# Reshaping a minibinder against a cytidyltransferase-like protein

The target is a cytidyltransferase-like domain-containing protein from an Acidobacteriaceae bacterium.

Target sequence: MSLDTRSKIITEQKAAALVQNRPVKLVSGHFDPLLPQHVRELRRAAAADELLIVTVTNPPDPLLPPRARAELVAALAAVDYVIMSDAPSVQEDSAFTVKFIDLVMERHSRLST

Starting binder: MSEEELEKLAKELAEEFEKFFEEFFEDEEDEESEELLKQFSDSVMEILREIREGKSPNFKDLAELYVEQFKKLLKKLR

A model of the two together, with the target as the first chain:
Amino acid sequence: MSLDTRSKIITEQKAAALVQNRPVKLVSGHFDPLLPQHVRELRRAAAADELLIVTVTNPPDPLLPPRARAELVAALAAVDYVIMSDAPSVQEDSAFTVKFIDLVMERHSRLST
Amino acid sequence: MSEEELEKLAKELAEEFEKFFEEFFEDEEDEESEELLKQFSDSVMEILREIREGKSPNFKDLAELYVEQFKKLLKKLR
């Protein structure tokens, strides 16, 4: 049985137990939306002998539903588990990602007003 | 999901992005704008291939979810 993406989304309690019992790499971000640079960065973070656990956090005015973002991140082969959390995220994005997000956010802000 | 089905999904998203890009940058035709469009098109295929490589039993649904979510986002921005 392959991993179902919904089964890869776990609670913080389960993640804490995993961390205590084996090597884990922790990464966090909004993934709003999931962009190619995010995927490449997660692949580079993955290591053969570590679980990669990704925390999907929320920006103040998210563009995409948080469950959808978590499910898409969980779909990636490099990602072992995903946590949905309200914790702030500090993640550096590529120049392309920053420019694209800026354009999307600018246009979204105009539609909201 | 076959490579053909994946290419169809990617083409649909690329067409939506081209409409968005054309509308968003209508007053500026420059090398940076053309490069951004090319980077987006290449990157969509990369994500769809990564989702496929995850080998989830529901891979097709996930690929379609990505395309639909992004199409919704682009439509909201027009």

Every structure and every change in binding described here is predicted, not measured.

## The binder's third helix

In this model, proline in place of Leu65 appears to leave the binder worse at binding than its parent, the best design so far. Neither docks reliably, so there are no contacts to compare, but proline probably disrupts this helix.

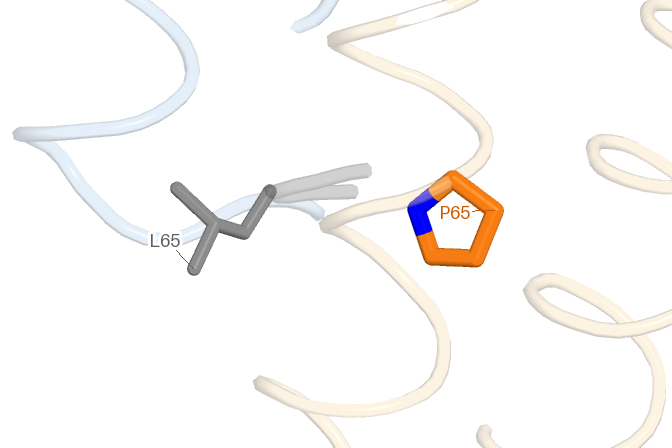
Proline in place of Leu65, with the old side chain gray and the new orange; target residues, blue in other close-ups, are too distant to appear. Throughout, dashed lines are the polar contacts of just the one model drawn; only those that persist from model to model count as bonds in the text.

Phenylalanine in place of Leu62 amounts to a neutral change in predicted binding. The larger hydrophobic side chain leaves the docking unresolved, and the parent stays.

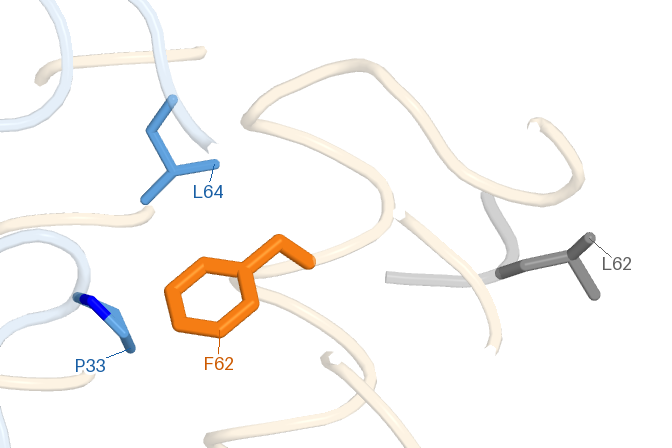
Phenylalanine in place of Leu62, with target Pro33 and Leu64.

With histidine in place of Leu65, asparagine in place of Gln69 and aspartate in place of Lys76, predicted binding weakens relative to the parent. There is still no trustworthy complex, though all three newcomers are poorer helix formers.

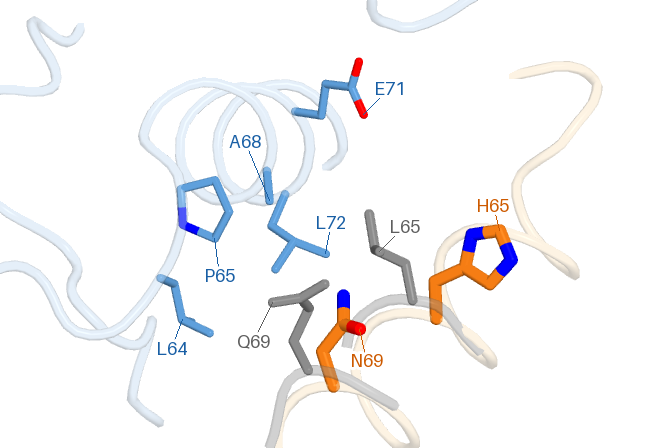
Asparagine in place of Gln69 and histidine in place of Leu65, with target Leu64, Ala68 and Leu72.

## The second and third helices and their connecting loop

Glycine in place of Lys55 appears to make the modelled binder far better at binding, and this becomes the parent. A well-defined complex emerges, yet Gly55 only grazes target Ser2 and Leu3. Direct contact hardly explains the gain; glycine may let the loop adopt a shape that suits docking.

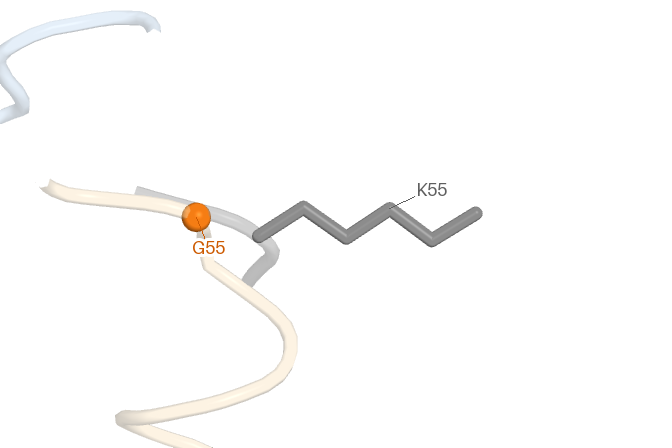
Glycine in place of Lys55, with no target residue near enough to draw.

Lysine in place of Glu46, leucine in place of Ile47 and arginine in place of Ser56 add up to a large predicted setback. In the parent, Glu46 pairs with target Arg40, Ile47 rests against target Pro36 and Val39, and Ser56 hydrogen-bonds to target Thr5. The variant no longer docks convincingly, and no single replacement can be blamed.

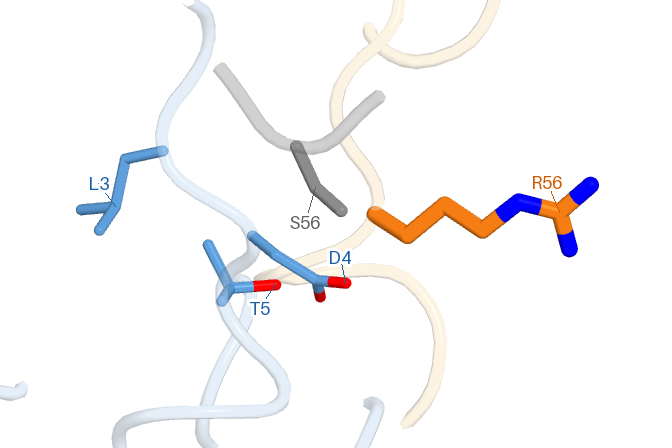
Arginine in place of Ser56, with target Leu3, Asp4 and Thr5.

With threonine in place of Pro57 and tyrosine in place of Gln69, computed binding is essentially unchanged, and neither is kept. Thr57 gains a backbone hydrogen bond with target Leu3. Tyr69 spreads onto target Asp32 and Leu63 but gives up glutamine's hydrogen bond to the target's Leu34 backbone. Gains and losses may cancel.

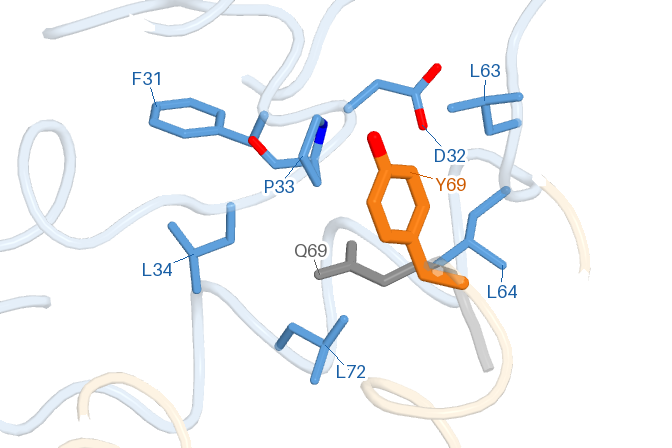
Tyrosine in place of Gln69, with target Asp32, Pro33, Leu34, Leu63 and Leu64.

In this model, glutamine in place of both Leu62 and Leu65 leaves binding far worse and the docking uncertain. Leu62 lies against target Glu71 in the parent, while Leu65 covers target Leu64, Ala68 and Leu72. That greasy patch is probably a poor home for a polar amide.

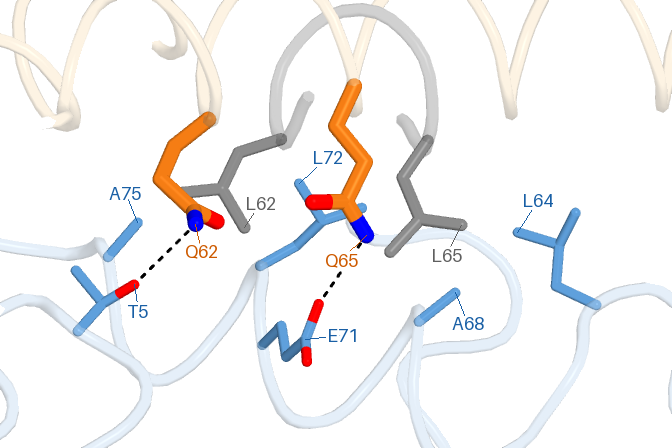
Glutamine in place of Leu62 and Leu65, with target Leu64, Ala68, Glu71 and Leu72.

For methionine in place of Ile47, leucine in place of Gly55 and tyrosine in place of Phe70, the prediction is a setback. Met47 additionally reaches target Leu34 and Leu35, but Tyr70 loses target Pro33 and Leu55 finds no lasting partner. Losing glycine's flexibility could contribute, though this trial does not isolate it.

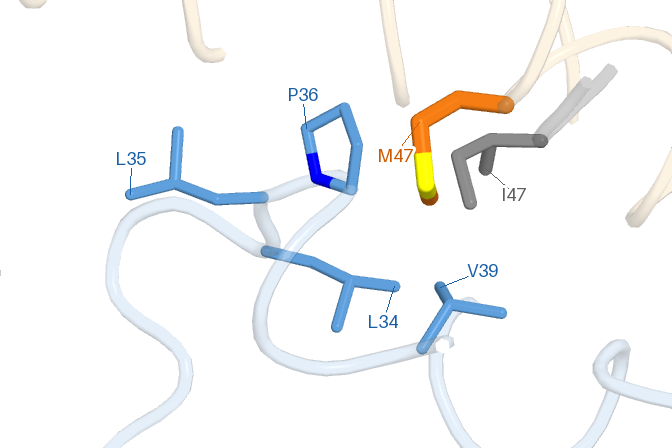
Methionine in place of Ile47, with target Leu34, Leu35, Pro36 and Val39.

## The first loop and the third helix

With leucine in place of Phe24, predicted binding stays level with the parent, which is retained. Either side chain leans on target His108, suggesting that this contact needs no aromatic ring.

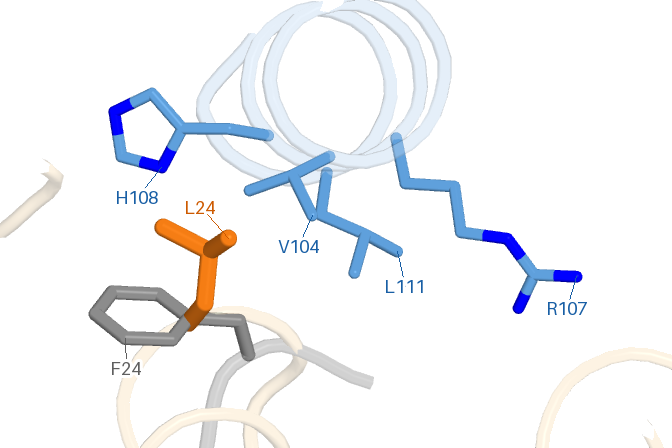
Leucine in place of Phe24, with target Val104, Arg107, His108 and Leu111.

Histidine in place of Asp30, asparagine in place of Leu65 and tyrosine in place of Gln69 appear to worsen modelled binding. His30 loses a glancing contact with target Arg107, Asn65 leaves the hydrophobic patch, and Tyr69 holds only target Leu64. Since Tyr69 is tolerated in an earlier pairing, suspicion falls on the loss of Leu65.

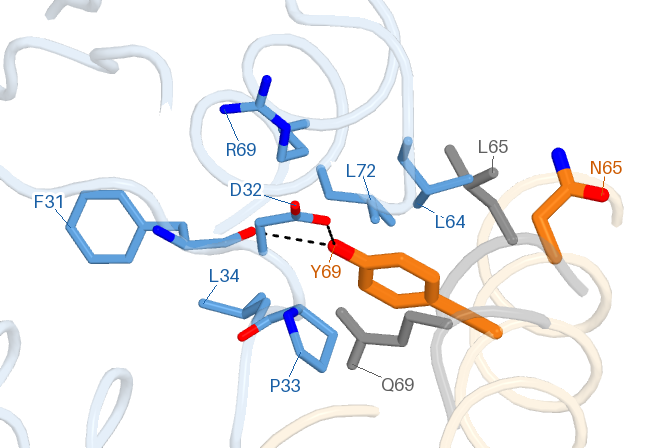
Tyrosine in place of Gln69 and asparagine in place of Leu65, with target Pro33, Leu64 and Leu72.

Tyrosine in place of Phe25, methionine in place of Leu62 and leucine in place of Lys72 bring a large predicted improvement, and all are carried forward. The binder's ring at 25 shifts from target Arg107 to Leu111. Flexible Met62 reaches beyond target Glu71 to the nonpolar Leu72 and Ala75. The binder's own Leu72 merely brushes target Leu63 and Leu64, whereas lysine lies against the former. This trial alone cannot divide the credit.

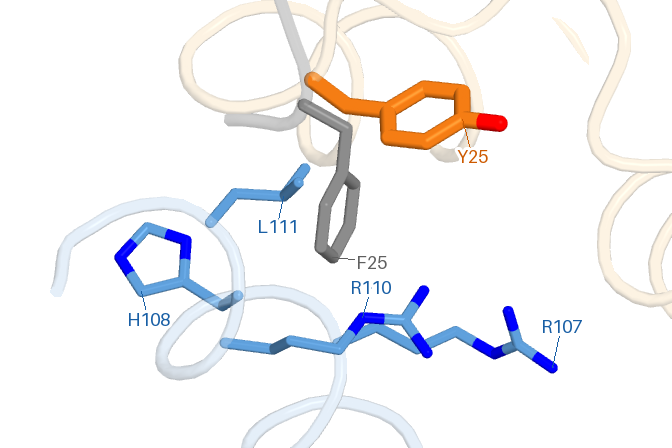
Tyrosine in place of Phe25, with target Arg107, His108, Arg110 and Leu111.

With methionine in place of Phe24 and isoleucine in place of Tyr25, computed binding falls far below the parent's. Met24 keeps target Leu111 but loses His108, and Ile25 makes no persistent contact. Given the earlier tolerance at 24, losing tyrosine seems the likelier cause.

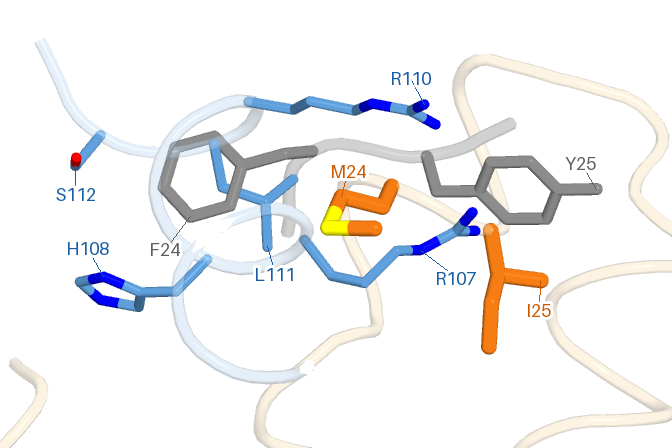
Isoleucine in place of Tyr25 and methionine in place of Phe24, with target His108 and Leu111.

In this model, lysine back in place of Leu72 leaves the binder far worse at binding, which isolates the leucine's value. Lysine actually touches target Leu63 and Leu64 more fully, so the amount of local contact is no explanation. A charge beside those leucines may be costly, and distant contacts also disappear, including binder Phe20 with target His108.

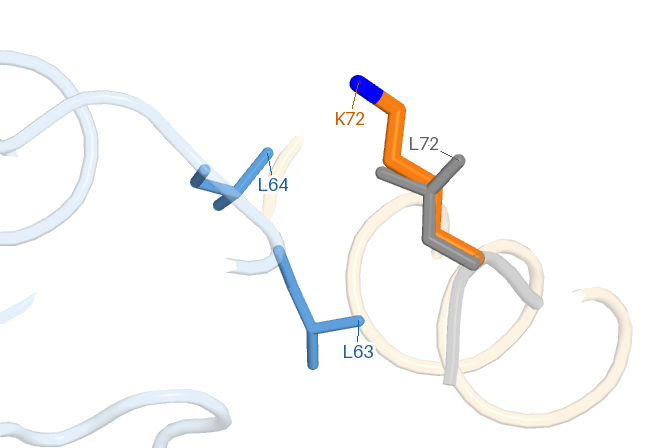
Lysine in place of binder Leu72, with target Leu63 and Leu64.

For aspartate in place of Phe24 and glutamate in place of Gln39, the prediction is an improvement, giving a new parent. Neither newcomer holds onto the target, and phenylalanine's contacts with target His108 and Leu111 vanish. However, binder Phe20 gains target Met105 and a backbone hydrogen bond to His108, while binder Ser33 settles against target Arg107. The benefit may be indirect.

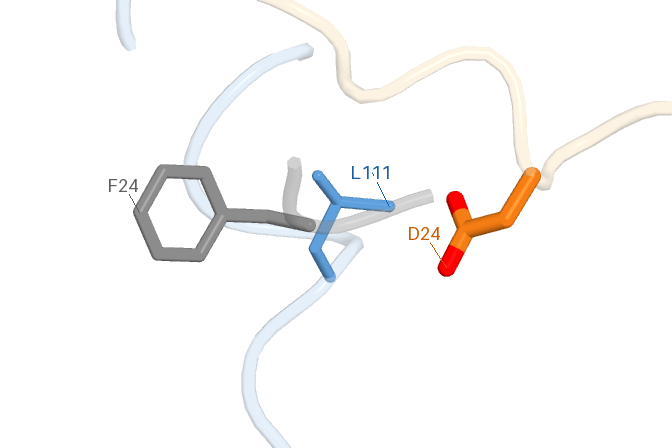
Aspartate in place of Phe24, with target Leu111.

## Across the three helices and the second loop

With glutamate in place of Pro57, leucine in place of Met62 and arginine in place of Lys76, predicted binding weakens sharply. Arg76 preserves the salt bridge to target Asp61 and adds contacts nearby. But Leu62 loses target Leu72 and Ala75, Glu57 leaves target Asp4, and binder Ser56 loses hydrogen bonds to target Asp4 and Thr5. Those losses plausibly outweigh anything arginine offers.

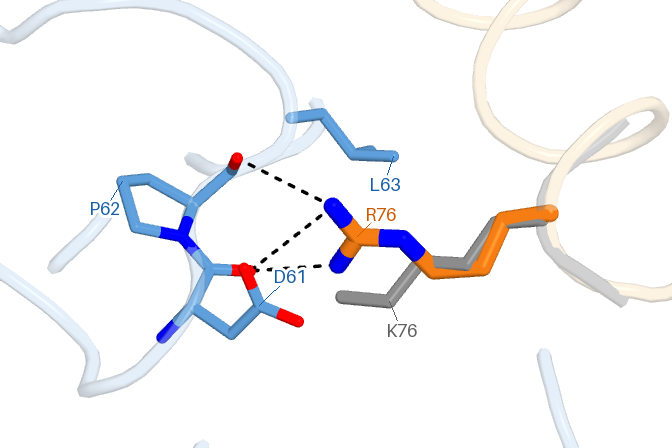
Arginine in place of Lys76, with target Asp61, Pro62 and Leu63.

Leucine in place of Phe21 appears to leave the modelled binder far worse at binding. The ring on the first helix spans target Val104 and Arg107, whereas leucine reaches only Arg107. Binder Phe17 and Phe20 also lose contacts, suggesting that Phe21 seats the whole aromatic cluster against the target helix.

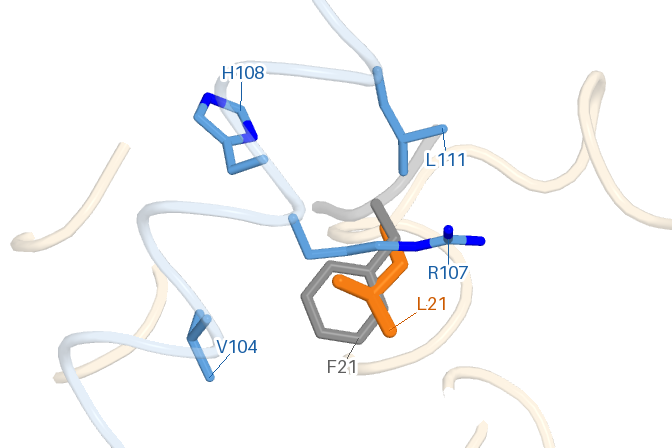
Leucine in place of Phe21, with target Val104, Arg107 and His108.

Alanine in place of Ser43 comes out as a neutral change in predicted binding and is not kept. Both small side chains fit against target Pro36 from the second helix, so the hydroxyl seems dispensable.

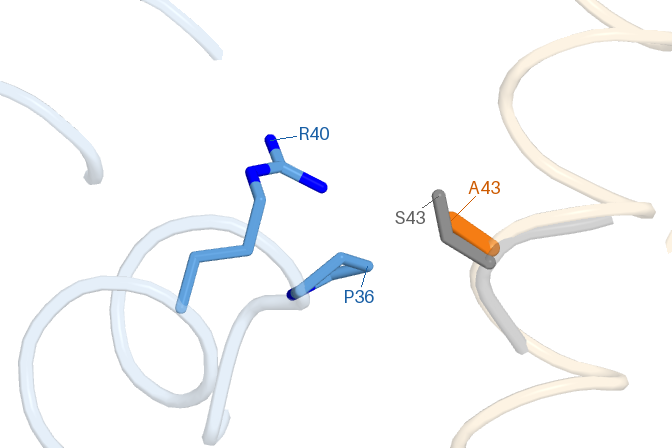
Alanine in place of Ser43, with target Pro36 and Arg40.

With serine in place of Glu32, glutamate in place of Pro57 and isoleucine in place of Asn58, computed binding is much weaker than the parent's. Ser32 skims target Arg107, and Ile58 retains asparagine's contact with target Arg6. Glu57 gains a backbone hydrogen bond to target Leu3 but brings negative charge beside target Asp4. Repulsion and a looser loop are plausible causes, though neither is isolated.

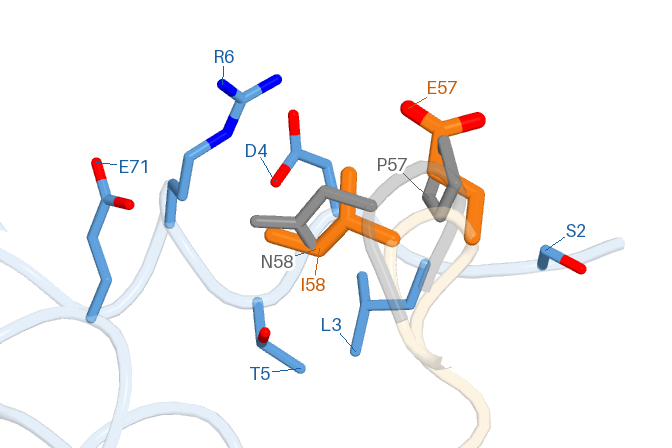
Glutamate in place of Pro57 and isoleucine in place of Asn58, with target Leu3, Asp4 and Arg6.

## The whole interface

The best design carries Asp24, Tyr25, Glu39, Gly55, Met62 and Leu72. It has a well-defined modelled interface and is predicted to bind far better than the starting binder.

Final binder: MSEEELEKLAKELAEEFEKFFEEDYEDEEDEESEELLKEFSDSVMEILREIREGGSPNFKDMAELYVEQFKLLLKKLR

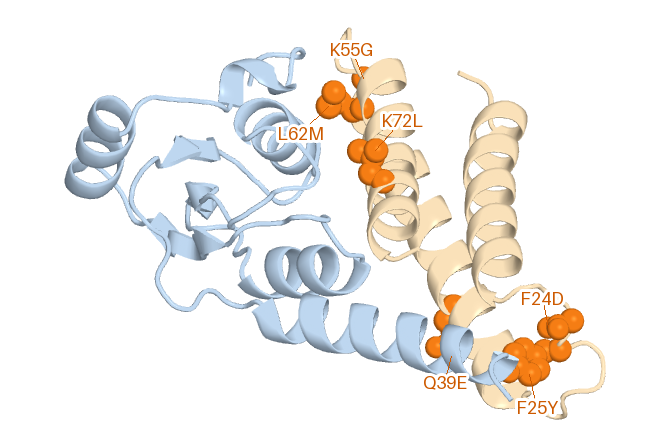
The final complex, with the target pale blue, the binder pale orange and the replaced side chains as orange spheres.

The predictions favor a broad hydrophobic face. Binder Phe17, Phe20 and Phe21 line the target helix from Phe100 to His108, with the clearest case for a ring at 21. On the third helix, Met62 and Leu65 cover the patch around target Leu64, Ala68 and Leu72, while binder Tyr66, Phe70, Leu73 and Leu77 extend the nonpolar surface. Binder position 72 favors leucine over lysine despite its light contact, and a small residue suffices at 43.

Polar contacts complete the modelled interface, though none is tested alone: binder Ser56 with target Asp4 and Thr5, binder Glu46 and Glu50 with target Arg43, and binder Lys76 with target Asp61. In the binder's loops, the predictions favor glycine at 55 and probably tyrosine at 25, while 24 needs no ring. They argue against proline at 65, leucine at 21 and lysine at 72 and, from combined replacements only, against polar side chains at 65 and glutamate at 57.